The starting design is a 78-residue minibinder set against a DUF5615 family PIN-like protein from Bacteroidota.

Target sequence: MPILFDQNISYRVLNLISTEFPDATHVRLIGLTDFNDYQIFMHARREDFEAIVTLDEDFSLLQLEHKAPPKIIWLRTGNCSTAILAQILLDNADLIRQFLNDETFDCLEIFK

Starting binder sequence: QLKEYEGLTLEEFVEVLKRMLKEGRPRNPEAMEELIELVKNAREYPPEEAKEAVKRTAKEVGGIGHTLYMIFIRVFDQ

The binder's fourth helix lays His66, Tyr69 and Met70 over a largely hydrophobic target patch formed by Leu95, Gln98, Phe99, Phe105 and Leu108. Just before that helix, binder Gly63 hydrogen-bonds to the backbone of target Glu109. Helix 3 meets target Asp102, Thr104 and Phe105, while the binder's N-terminus and the loop carrying Arg25 and Arg27 add further contacts.

All structures and binding outcomes here are computed predictions, not measurements. Each variant mutates the running best, which at first is the starting design.

## Variant 1

Problem: What does R25Q/M70V do, removing a loop charge and shortening a side chain in helix 4?

Solution: Predicted binding is reduced. Binder Arg25 rests against target Phe111, but Gln25 finds no lasting partner. Val70 only grazes target Leu95 and Gln98, which methionine reaches well. Either loss could be responsible.

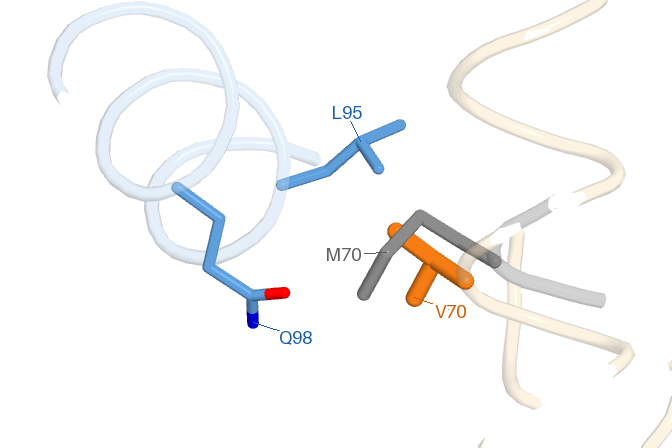
M70V beside target Leu95 and Gln98, with the old side chain gray, the new one orange and target residues blue. In every panel, a dashed line is a polar contact in that particular model; the text counts only contacts that most of the models share.

## Variant 2

Problem: How does the binder fare with I64W/M70H, two aromatic rings in helix 4?

Solution: It is a poorer predicted binder. Trp64 keeps isoleucine's contacts with target Glu109 and Phe111 and adds a hydrogen bond to the glutamate. His70, however, loses target Leu95, and binder Arg25 leaves target Phe111. The lost packing may outweigh the new bond.

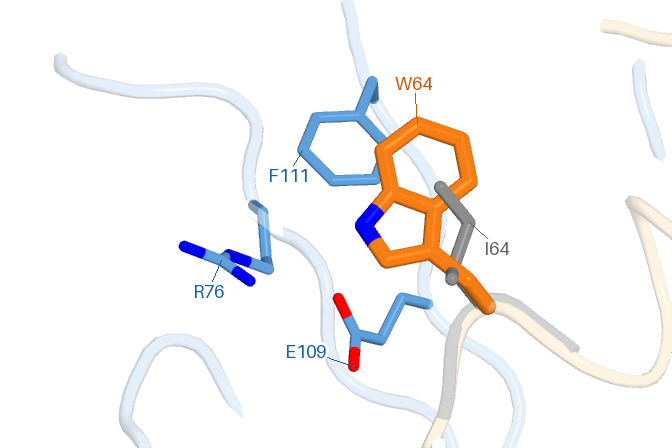
I64W with target Arg76, Glu109 and Phe111.

## Variant 3

Problem: G63P puts proline in the loop entering helix 4. What follows?

Solution: Predicted binding is improved, and G63P is carried forward. Pro63 keeps glycine's backbone-to-backbone hydrogen bond with target Glu109, and its ring now lies against target Trp74 and Cys107. It probably covers nonpolar surface that glycine cannot, and may also stiffen the loop.

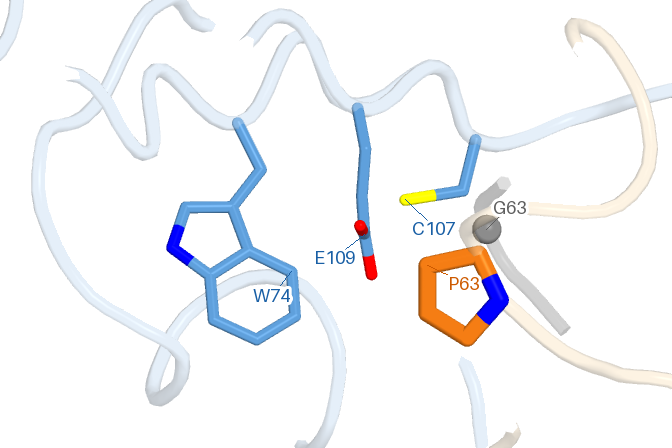
G63P with target Trp74, Cys107 and Glu109.

## Variant 4

Problem: H66F/M70Q makes one helix 4 position more hydrophobic and another more polar. What is the net effect?

Solution: This is a better predicted binder and becomes the running best. Phe66 gives up histidine's hydrogen bond to target Gln98 but nestles among target Leu95, Gln98, Phe99, Asp102, Phe105 and Leu108. Binder position 70 shifts from target Gln98 to Leu95. A nonpolar ring plausibly suits this greasy patch, though the two mutations cannot be credited separately.

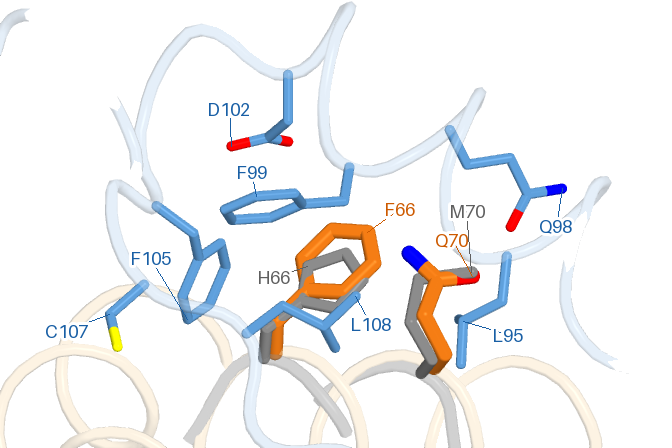
H66F/M70Q with target residues including Leu95, Gln98, Phe99 and Phe105.

## Variant 5

Problem: What comes of M20Y/R25K, in helix 1 and the loop after it?

Solution: The pair is predicted to be harmful. Binder Arg25, although near the like-charged target Arg76, forms a salt bridge with target Glu109 and leans on Phe111 nearby. Lys25 holds neither contact, suggesting that positive charge alone is insufficient. Tyr20 merely brushes target Glu109, where methionine has no steady contact.

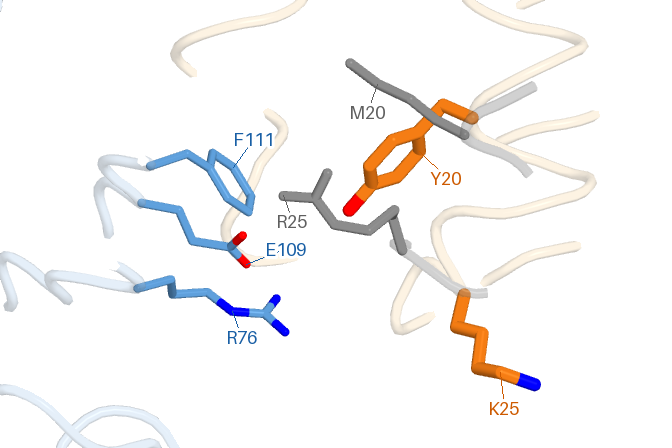
M20Y/R25K with target Arg76, Glu109 and Phe111.

## Variant 6

Problem: Q1M/F66Q makes the N-terminal residue nonpolar and a helix 4 residue polar. Which way does the prediction go?

Solution: Predicted binding is greatly reduced. Gln66 still meets target Phe99, Phe105 and Leu108 but loses Leu95, Gln98 and Asp102. Binder Met1 trades a backbone hydrogen bond to target Asn92 for contact with target Ile110 and Phe111. A polar amide in the hydrophobic patch is the likelier cause.

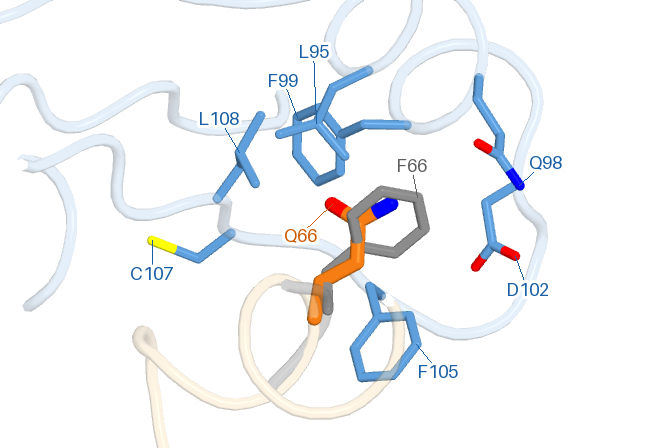
F66Q with target residues including Leu95, Phe99, Phe105 and Leu108.

## Variant 7

Problem: Does T67V, which swaps a hydroxyl for a methyl in helix 4, matter?

Solution: Predicted binding is essentially unchanged, so the running best keeps Thr67. These similarly sized side chains both just skim target Leu95, Leu108 and Glu109.

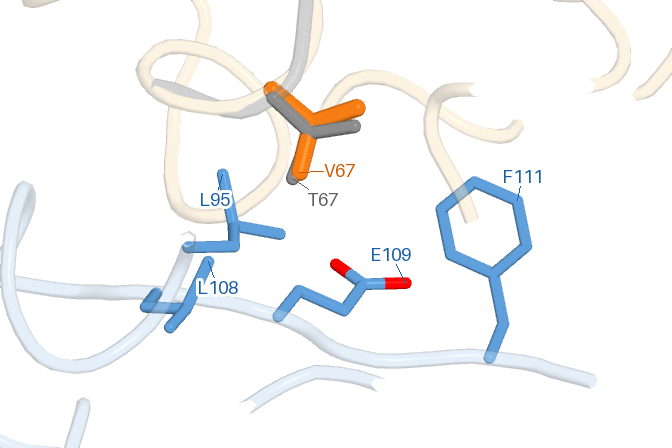
T67V with target Leu95, Leu108, Glu109 and Phe111.

## Variant 8

Problem: What happens when E4L/Y5F strips polar groups from the N-terminal loop?

Solution: The mutations are predicted to be harmless, but are not kept. The binder loses Glu4's salt bridge to target Lys112 and Tyr5's faint contact with target Phe111, so neither appears essential.

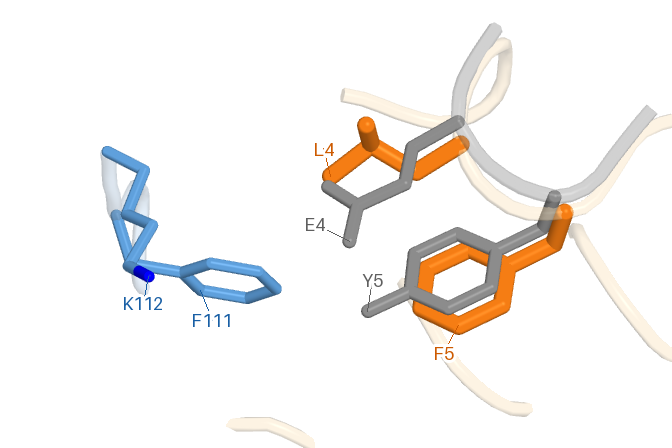
E4L/Y5F with target Phe111 and Lys112.

## Variant 9

Problem: K55R exchanges one positive residue for another in helix 3. What is the result?

Solution: Predicted binding stays about level, and Lys55 remains. Arg55 preserves the salt bridge to target Asp102 and the packing against target Thr104 and Phe105. Its extra hydrogen bond to that threonine brings no evident gain.

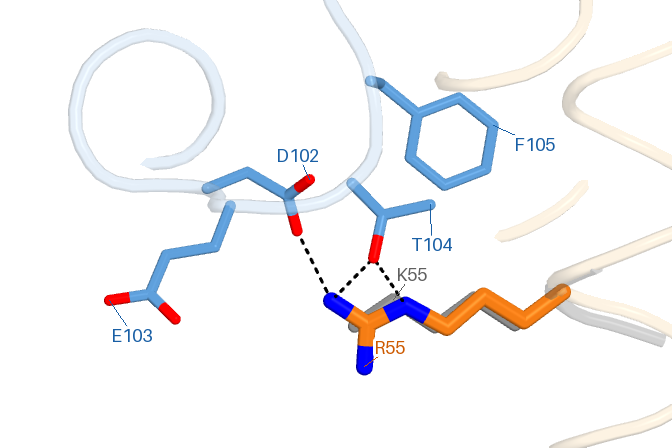
K55R with target Asp102, Glu103, Thr104 and Phe105.

## Variant 10

Problem: How does P63A/Q70F do, with a smaller loop residue and another ring in helix 4?

Solution: It is a far poorer predicted binder. Ala63 retains proline's partners, and Phe70 adds target Gln98 to Leu95, so the local contacts do not explain the drop. Elsewhere, binder Gln1, Arg25 and Lys55 each lose a contact. A looser loop or an awkward Phe70 could be at fault.

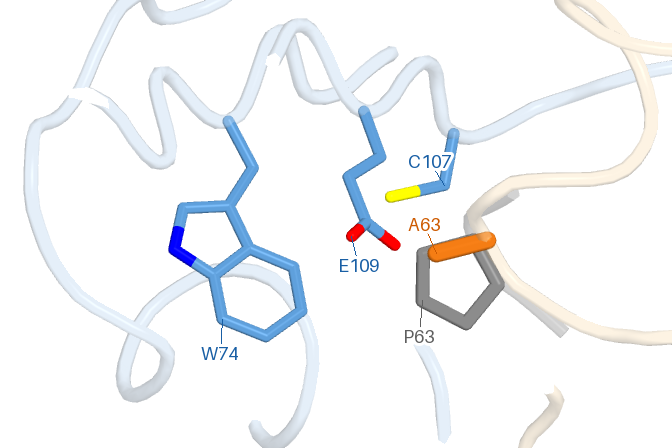
P63A with target Trp74, Cys107 and Glu109.

## Variant 11

Problem: Q1D/R27W adds an N-terminal acid and replaces a loop charge with a large ring. What changes?

Solution: Predicted binding is about the same, and the running best stands. Asp1 keeps the backbone hydrogen bond to target Asn92. Trp27 gives up arginine's salt bridge to target Glu57 and hydrogen bond to Ser60, lying instead against target Ser60, Leu61 and Trp74. Packing may compensate for the polar contacts.

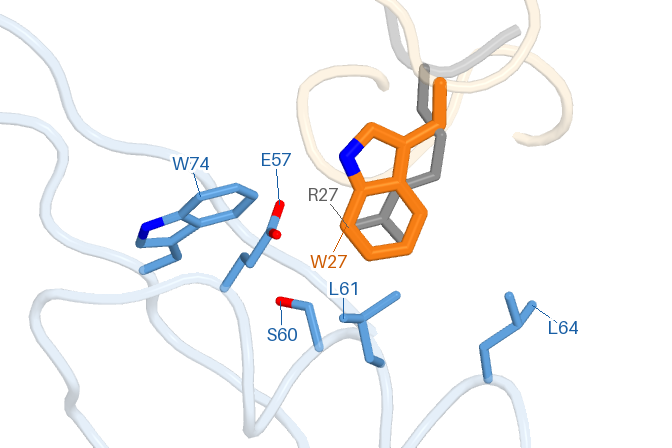
R27W with target Glu57, Ser60, Leu61, Leu64 and Trp74.

## Variant 12

Problem: What is the effect of L2I/P63K, an isomer swap near the N-terminus plus a charge before helix 4?

Solution: Predicted binding falls sharply. Ile2 touches target Leu95 as leucine does. Lys63 gains a salt bridge to target Glu57 and a hydrogen bond to Ser60, but loses the backbone bond to target Glu109, and binder Arg25 loses its salt bridge there too. The new contacts seem a poor substitute.

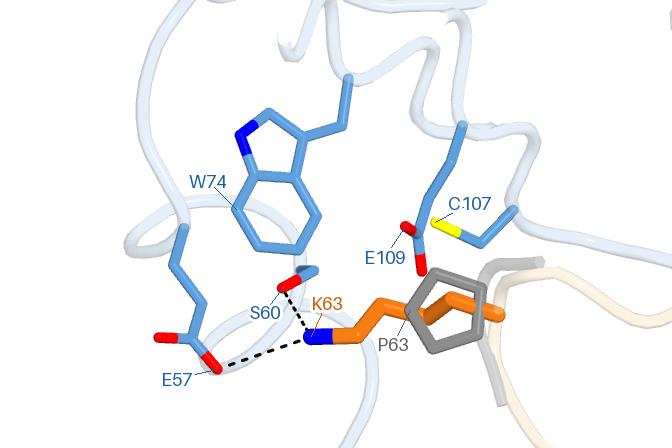
P63K with target Glu57, Ser60, Trp74, Cys107 and Glu109.

## Variant 13

Problem: E4R/P63I reverses one loop charge and puts a branched hydrophobic residue before helix 4. How does it fare?

Solution: The combination is predicted to be very harmful. Arg4 loses the salt bridge to target Lys112, which variant 8 suggests is dispensable. Ile63 still covers target Trp74 and Cys107, but its backbone bond to target Glu109 disappears, as does binder Arg25's salt bridge. Backbone geometry may matter more here than hydrophobicity.

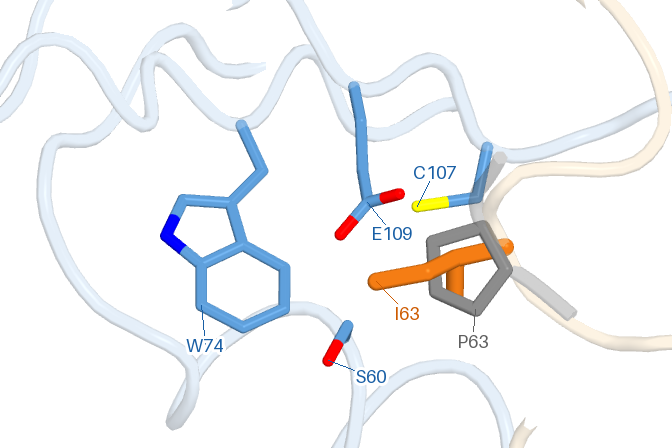
P63I with target Ser60, Trp74, Cys107 and Glu109.

## Variant 14

Problem: What does E4Q do by neutralizing that same loop charge?

Solution: It leaves predicted binding about unchanged and is not kept. Gln4 has no stable target contact, which isolates the salt bridge to target Lys112 as apparently contributing little.

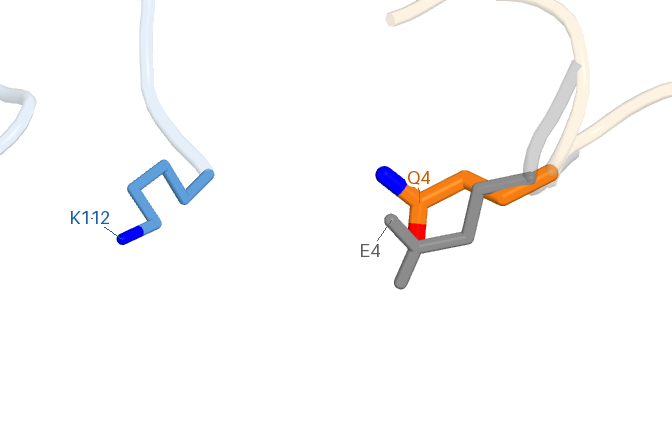
E4Q with target Lys112.

## Variant 15

Problem: L2K/F66N places polar residues near the N-terminus and in helix 4. What results?

Solution: This is a much poorer predicted binder. It cannot be placed reliably on the target, so its contacts are unknown. Binder Leu2 and Phe66 both cover target Leu95 in the running best, and replacing them probably removes hydrophobic anchoring.

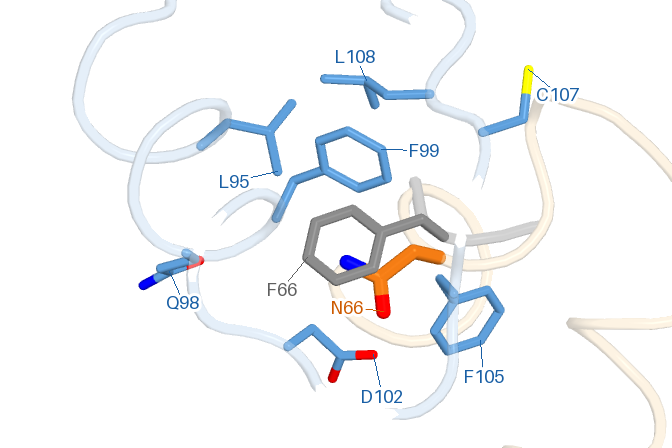
F66N laid onto the earlier design's pose, near target Leu95, Phe99, Phe105 and Leu108.

## Variant 16

Problem: How do two previously tried mutations behave together in Q1M/T67V?

Solution: Predicted binding is improved, and both are kept. Met1 retains glutamine's backbone hydrogen bond to target Asn92 and adds packing against target Leu95, Ile110 and Phe111. Val67 now reaches that phenylalanine too. Since T67V alone is neutral, Met1 seems necessary for the gain, by itself or together with Val67.

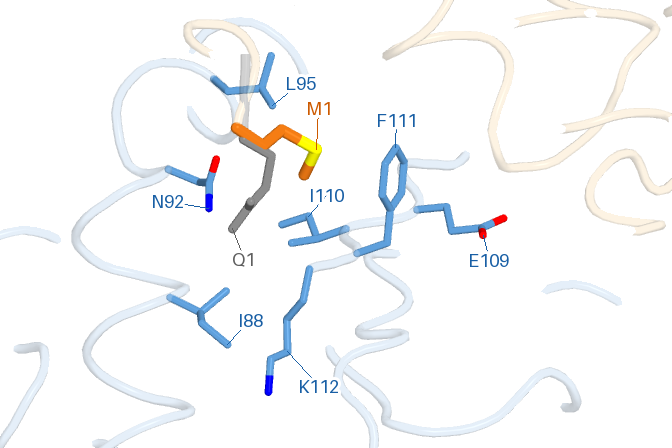
Q1M with target residues including Asn92, Leu95, Ile110 and Phe111.

## What the target favors

The overall best carries Q1M/G63P/H66F/T67V/M70Q. It is a far better predicted binder than the start, with a confidently modelled interface.

Final binder sequence: MLKEYEGLTLEEFVEVLKRMLKEGRPRNPEAMEELIELVKNAREYPPEEAKEAVKRTAKEVGPIGFVLYQIFIRVFDQ

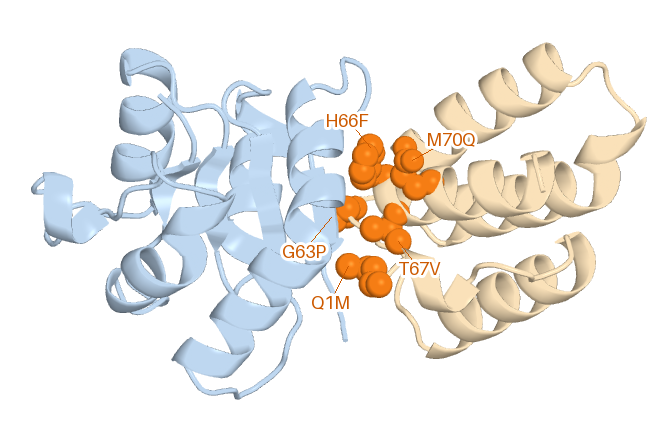
The final complex, with the target pale blue, the binder pale orange and the mutated side chains as orange spheres.

The predictions favor nonpolar side chains at three binder sites: phenylalanine at 66 against target Leu95, Phe99 and Phe105; proline at 63 against target Trp74 and Cys107, with its backbone bonded to Glu109; and methionine at 1, accompanied by Val67, around target Phe111. They also favor keeping binder Arg25 beside target Glu109. Helix 3 supports the interface at target Thr104 and Phe105, and glutamine is accommodated at binder position 70.

Binder positions 4, 27 and 55 tolerate some change. The mutations to avoid, although each is tested only in a pair, are polar amides at 66 and replacements for Pro63 or Arg25. Overall, the predictions reward hydrophobic fit and an intact backbone hydrogen bond more than extra salt bridges.